The target is a bacterial polymerase nucleotidyl transferase domain-containing protein.

Target sequence: MICSNYNKNQKRKLIGQVVDQIAAGFRPQKIILFGSYAYGKVNDDSDVDLLVVMESKKRPPARAVEVSKAIQYYPFAMDIMVRTPDEIRKRLRLKDPFFIEVIEKGKVLYEQ

Starting minibinder sequence: SKEDKEEQLKELEEGNKLLIQIHEIIKNKGDIKELIRKIERFLYYRRKIKESPEPDPEIVDEIDIVHDRIAYFVKRAANQ

Predicted complex (target, then binder):
């Protein structure tokens, strides 16, 4: 549920603040915005979709929880996916259309 | 067993192929009956992996990731 009191510029600023918090807490290689906010049509029900690229020894669900806990509450839905560079390379070799789309169309919001 | 893990890997490979096929049907606004059949076939392979005598945790994680990607494409298509 996204609050209608936020305009486009306010949402973009808040997304930037989230990215800054993740970058400060985890020093990832890259954070990529994908989905509706990067290349789709945004509506009131749209989630903010982030791919965080970083090394981790944890299983994928635990990584997403860890990153989510480091973010202060924001008045919009977020979907955070955390993958290592090797995992992304593997999915691209397999021709996974999701990762191809994210890499080709996504907006890089942070990069080391 | 070695044979059990090899069967799970084959089932995962089929799941990855189905992901690509499902995406193409959705992208091209293809036959919805064919889409449903592909999804049901994917769910069959996912169940086979999870019902294996010794489910390999990494293979289970991978097929669940593919499941989430299929769900993502289906949800996006339903929203437009």
């Amino acid at each position: 549920m996204i609050c209608s009191n936020y305009n486009k510029n306010q949402k973009r600023k808040l997304i930037g603040q989230v990215v800054d918090q993740i970058a400060a807490g985890f020093r990832p290689q890259k954070i990529i915005l994908f989905g509706s906010y990067a290349y789709g049509k945004v509506n009131d029900d749209s989630d903010v979709d982030l791919l965080v690229v970083m090394e981790s020894k944890k299983r994928p669900p635990a990584r997403a929880v860890e990153v989510s806990k480091a973010i202060q509450y924001y008045p919009f839905a977020m979907d955070i996916m955390v993958r290592t560079p090797d995992e992304i390379r593997k999915r691209l070799r397999l021709k996974d259309p999701f990762f191809i789309e994210v890499i080709e169309k996504g907006k890089v919001l942070y990069e080391q | 067993s070695k044979e059990d893990k090899e069967e799970q890997l084959k089932e995962l490979e089929e799941g990855n192929k189905l992901l690509i096929q499902i995406h193409e049907i959705i992208k091209n606004k293809g036959d919805i009956k064919e889409l449903i059949r592909k999804i049901e076939r994917f769910l069959y392979y996912r169940r086979k992996i999870k019902e294996s005598p010794e489910p390999d945790p990494e293979i289970v994680d991978e097929i669940d990731i593919v499941h989430d990607r299929i769900a993502y494409f289906v949800k996006r298509a339903a929203n437009q």

All structures and binding outcomes described here are computed predictions, not measurements.

## Candidate 1

The binder bearing Pro57 to Ile is predicted to outperform its parent, the starting design. In the binder's third helix, proline only grazes the target's Arg59, whereas isoleucine packs against it. The gain may owe less to this contact than to removing proline, which restricts the backbone. This candidate becomes the parent.

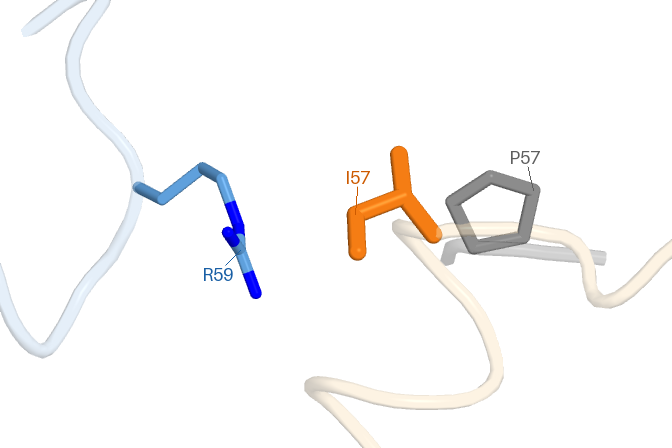
Pro57 to Ile, with the old side chain in gray, the new one in orange and the target's Arg59 in blue. Dashes in these pictures mark polar contacts in a single prediction; the text follows the consensus of the predictions, so the two can differ.

## Candidate 2

Replacing Glu62 with Asp is expected to strengthen binding. This third-helix residue keeps its charge, but its salt bridge moves from the target's Arg91 to Lys90, a pairing that may suit the shorter side chain. Asp62 is carried forward.

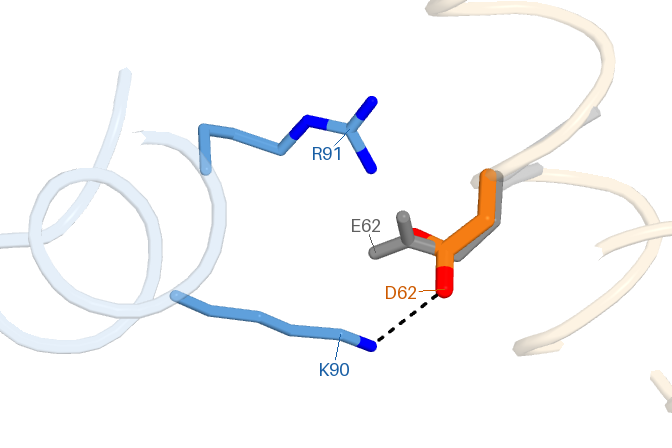
Glu62 to Asp, with the target's Lys90 and Arg91.

## Candidate 3

Introducing Val66 to Thr and Phe73 to Glu sharply decreases predicted affinity. Position 66 stays in marginal contact, while position 73 keeps the target's Phe98 but loses Pro97, as does the binder's Leu19. A charge probably suits this nonpolar patch less well than an aromatic ring, although the two replacements are not tested separately. Neither is kept.

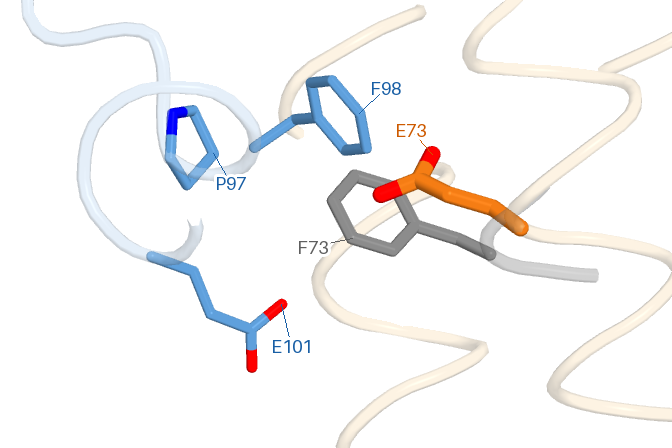
Phe73 to Glu, with the target's Pro97, Phe98 and Glu101.

## Candidate 4

The replacements Ile57 to Leu and Val66 to Leu are predicted to leave a much weaker binder. Both leucines meet the target only lightly. Farther along the helix, Tyr72 loses the target's Phe34, Lys75 loses its salt bridge to the target's Asp47, and Arg69 approaches the target's like-charged Arg83. This suggests a shifted helix, for which either replacement could be responsible. The parent stands.

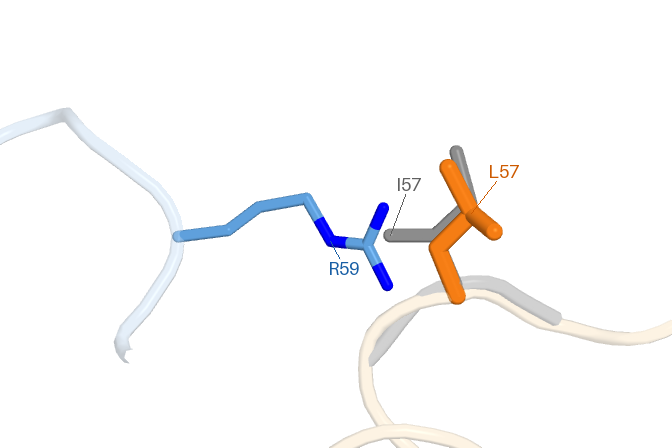
Ile57 to Leu, beside the target's Arg59.

## Candidate 5

The binder bearing His67 to Tyr performs like the parent in the model. Although position 67 lies in the third helix, neither ring makes lasting contact with the target. His67 stays.

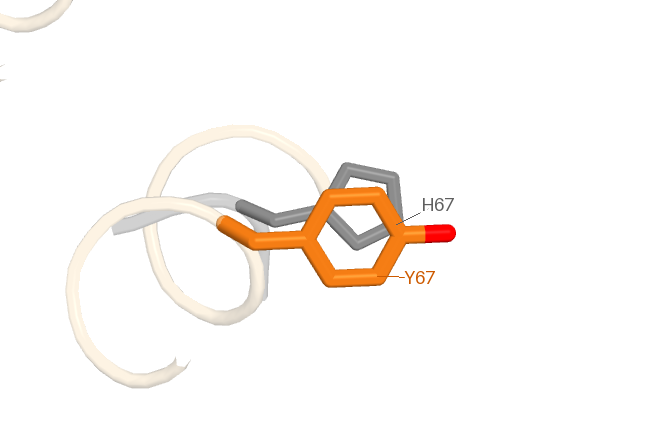
His67 to Tyr, with no target residue near enough to draw.

## Candidate 6

Replacing Asn16 with Trp is expected to weaken binding greatly. From the first helix, asparagine hydrogen bonds to the target's Arg91. A bulky indole may not fit there, but the new complex cannot be modeled reliably, so its contacts are unknown. Asn16 is retained.

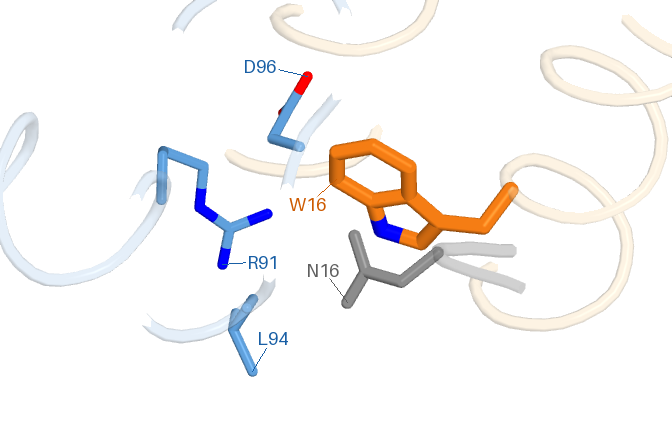
Asn16 to Trp, with the target's Arg91, Leu94 and Asp96.

## Candidate 7

Introducing Lys48 to Glu and Arg69 to Ser greatly increases predicted affinity. Position 48, in the second helix, has no stable target contact before or after. Arg69 lies against the target's Met81 and Phe98; serine keeps the Phe98 contact and hydrogen bonds to the target's Asp96. The binder's Leu19 now also reaches Asp96, and its Ile65 gains the target's Glu87 and Arg91.

A small polar residue at 69 plausibly lets the surfaces settle closer, though a contribution from the charge reversal at 48 cannot be excluded. Both replacements enter the parent.

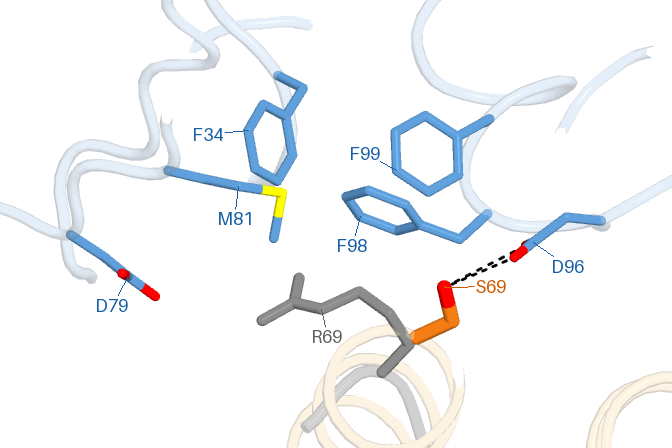
Arg69 to Ser, with target residues including Met81, Asp96 and Phe98.

## Candidate 8

Swapping Ile57 to Asp is predicted to leave an equally good binder. Aspartate still rests against the target's Arg59 and adds a salt bridge to it. The cost of drawing both charges out of water may offset their attraction. Ile57 stays.

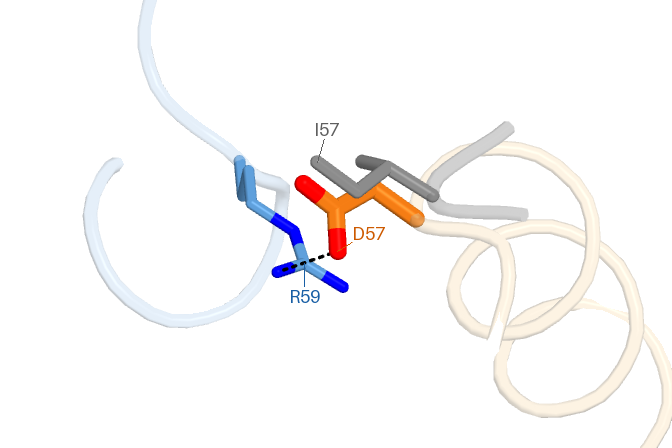
Ile57 to Asp, beside the target's Arg59.

## Candidate 9

The binder bearing Tyr72 to Phe is predicted to match the parent. Both rings sit against the target's Phe34 and Phe98, and phenylalanine also meets Gly35. The hydroxyl thus appears dispensable, but the parent keeps Tyr72.

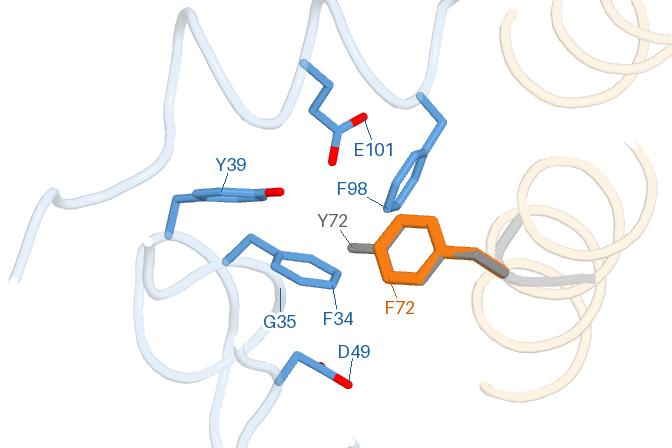
Tyr72 to Phe, with target residues including Phe34, Gly35 and Phe98.

## Candidate 10

Replacing Ile65 with Val is expected to weaken binding. From the middle of the third helix, isoleucine contacts the target's Arg83, Glu87, Arg91 and Phe99. Valine, one carbon smaller, reaches only Arg91 and Phe99 and probably leaves the site underfilled. Ile65 is retained.

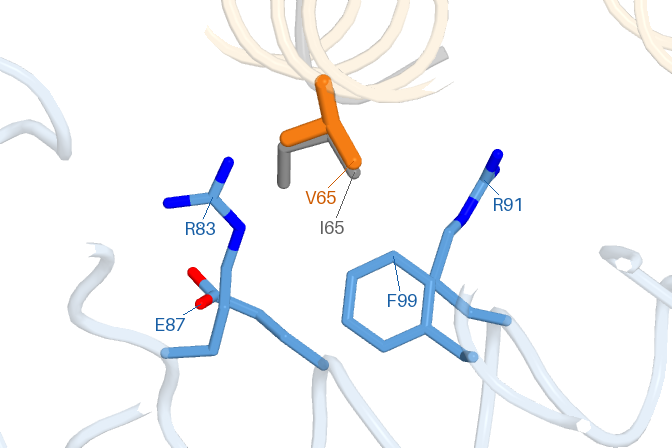
Ile65 to Val, with the target's Arg83, Glu87, Arg91 and Phe99.

## Candidate 11

Introducing Val60 to Asn leaves predicted affinity essentially unchanged. Early in the third helix, either side chain merely brushes the target's Arg59, so polarity seems to matter little here. Val60 stays.

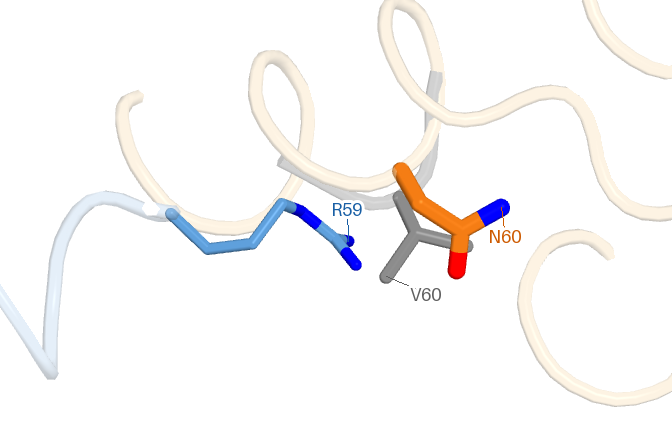
Val60 to Asn, beside the target's Arg59.

## Candidate 12

Swapping Leu19 to Tyr and Val60 to Thr gives a binder modeled as about equal to the parent. In the first helix, tyrosine preserves leucine's packing against the target's Asp96 and Pro97, and adds hydrogen bonds to Asp96 and the Phe98 backbone. However, the binder's Ser69 loses its own bond to Asp96, which may cancel the gain. Thr60 remains peripheral, and neither replacement is kept.

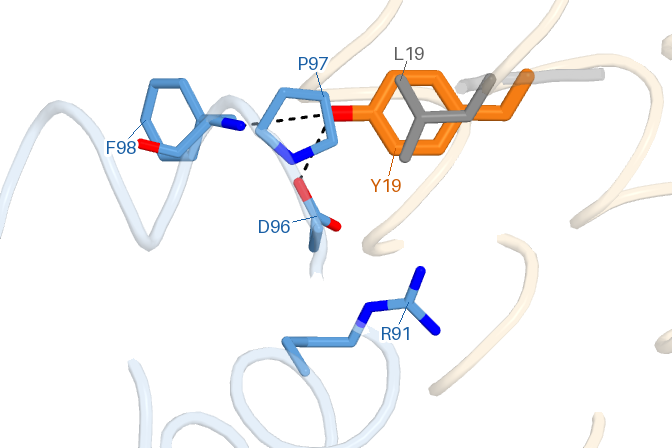
Leu19 to Tyr, with the target's Arg91, Asp96, Pro97 and Phe98.

## Candidate 13

The binder bearing Asp61 to Ile is predicted to perform like the parent. Isoleucine gives up the packing and salt bridge with the target's Arg59 but still meets Pro60. Either the bridge contributes little, or new packing between the binder's Asp62 and the target's Lys90 compensates. Asp61 stays.

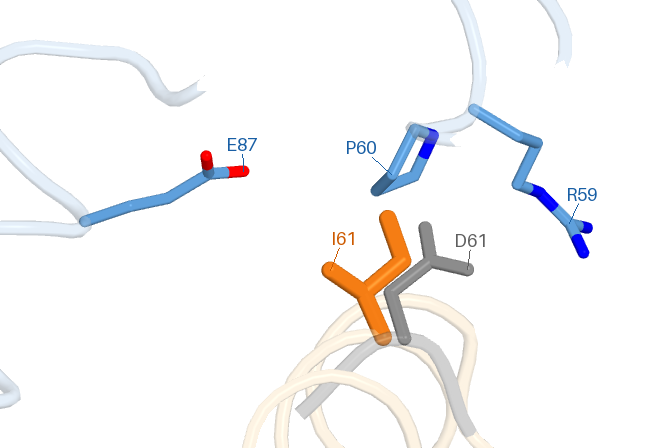
Asp61 to Ile, with the target's Arg59, Pro60 and Glu87.

## Candidate 14

Replacing Asp68 with Ala is expected to leave binding about the same. A salt bridge from the third helix to the target's Arg83 gives way to glancing contact with Met81 and Arg83. That ion pair apparently brings little net benefit. The parent is unchanged.

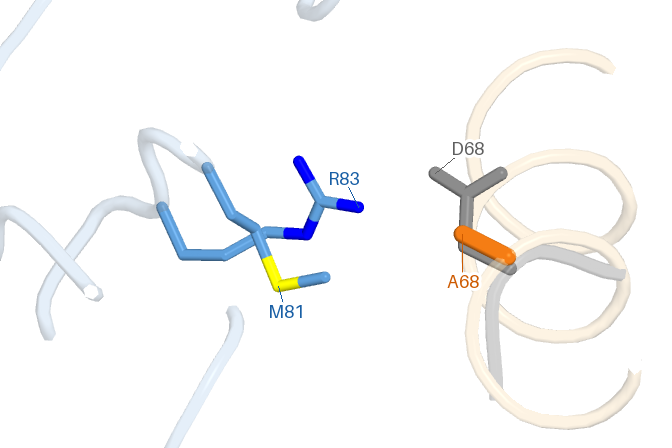
Asp68 to Ala, with the target's Met81 and Arg83.

## Candidate 15

Introducing Asn16 to Gln has no clear effect on computed affinity. Glutamine is longer but carries the same amide and keeps the hydrogen bond to the target's Arg91, which probably explains the tolerance. Asn16 stays.

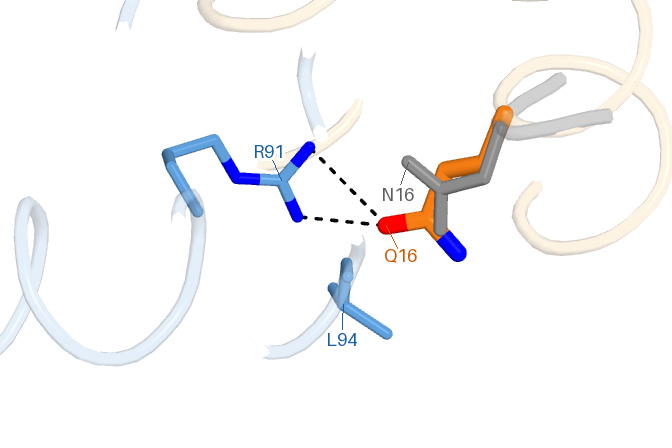
Asn16 to Gln, with the target's Arg91 and Leu94.

## Candidate 16

Swapping Ile57 to Tyr and Asp68 to Glu is predicted to leave a comparable binder. Each new residue takes over the old role: tyrosine lies against the target's Arg59, and glutamate pairs with its Arg83. The binder's Ile65 loses touch with the target's Glu87 at no evident net cost. Neither replacement is adopted.

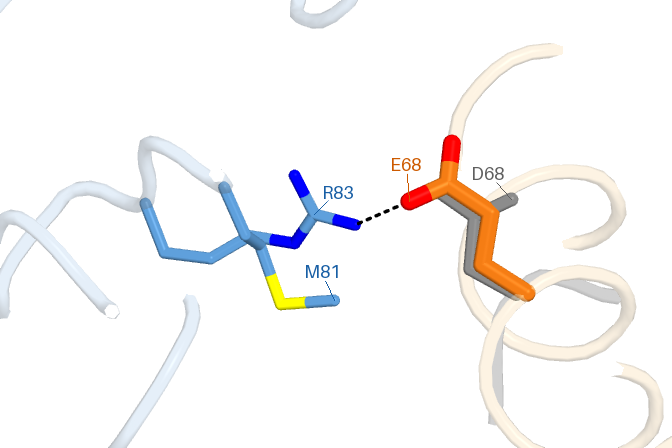
Asp68 to Glu, with the target's Met81 and Arg83.

## Candidate 17

The binder bearing Ile65 to Trp and Ser69 to Val is predicted to fall far below the parent. Its placement on the target is uncertain, so only the parent's contacts offer clues. Tryptophan may overfill the site beside the target's Arg91 and Phe99, and valine lacks the hydroxyl to bond with the target's Asp96. Either or both could account for the loss, and both are discarded.

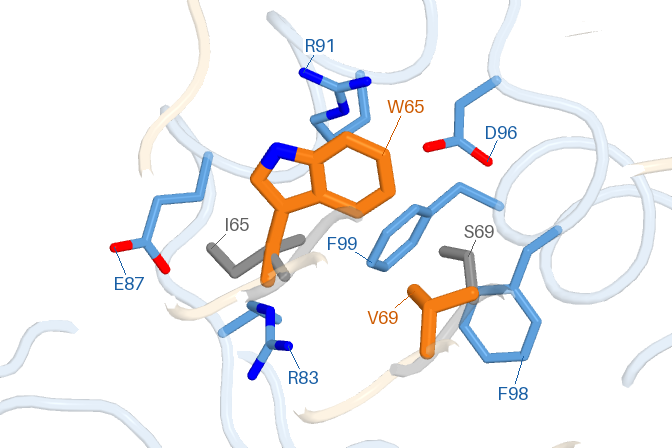
Ile65 to Trp and Ser69 to Val, with target residues including Arg91, Asp96, Phe98 and Phe99.

## Candidate 18

Replacing Ile57 with Met is expected to leave binding unchanged. Methionine only skims the target's Arg59, yet serves as well as isoleucine. This supports the inference that the original gain here comes from losing proline more than from close packing. Ile57 stays.

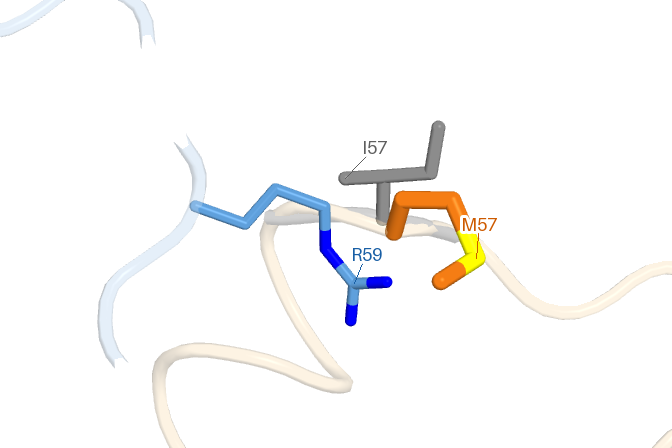
Ile57 to Met, beside the target's Arg59.

## The final design

The best design is candidate 7, which carries Pro57 to Ile, Glu62 to Asp, Lys48 to Glu and Arg69 to Ser. Its interface is modeled with confidence, and it is predicted to bind far better than the starting design.

Final sequence: SKEDKEEQLKELEEGNKLLIQIHEIIKNKGDIKELIRKIERFLYYRREIKESPEPDIEIVDDIDIVHDSIAYFVKRAANQ

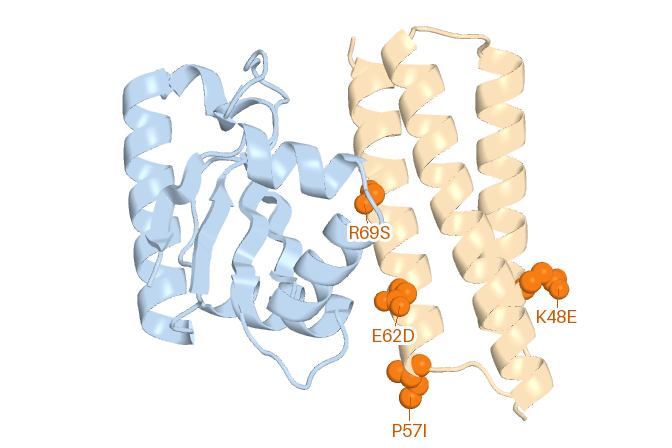
The final complex, with the target in pale blue, the binder in pale orange and side chains that differ from the start as orange spheres.

The predictions favor an interface carried by the binder's third helix. Position 65 suits a hydrophobic side chain of isoleucine's size, set among the target's Arg83, Glu87, Arg91 and Phe99. Position 69 appears to suit a small hydrogen bond donor facing the target's Asp96, although serine's benefit is seen only alongside Glu48. Aspartate is preferred to glutamate at 62. Aromatic rings at 72 and 73 cover the target's Phe34, Pro97 and Phe98, while Lys75 and Arg76, never varied, pair with its Asp47 and Glu101.

The first helix supports this with an amide at 16 for the target's Arg91, and with leucine or tyrosine at 19 and His23 against the target's Pro97. Binder positions 57, 60, 61, 67 and 68 tolerate varied chemistry, and an extra salt bridge or hydrogen bond does not reliably help.

The predictions disfavor proline at 57, valine at 65 and tryptophan at 16. They also weigh against Thr66 with Glu73, Leu57 with Leu66, and Trp65 with Val69, without showing which member of each pair does the harm.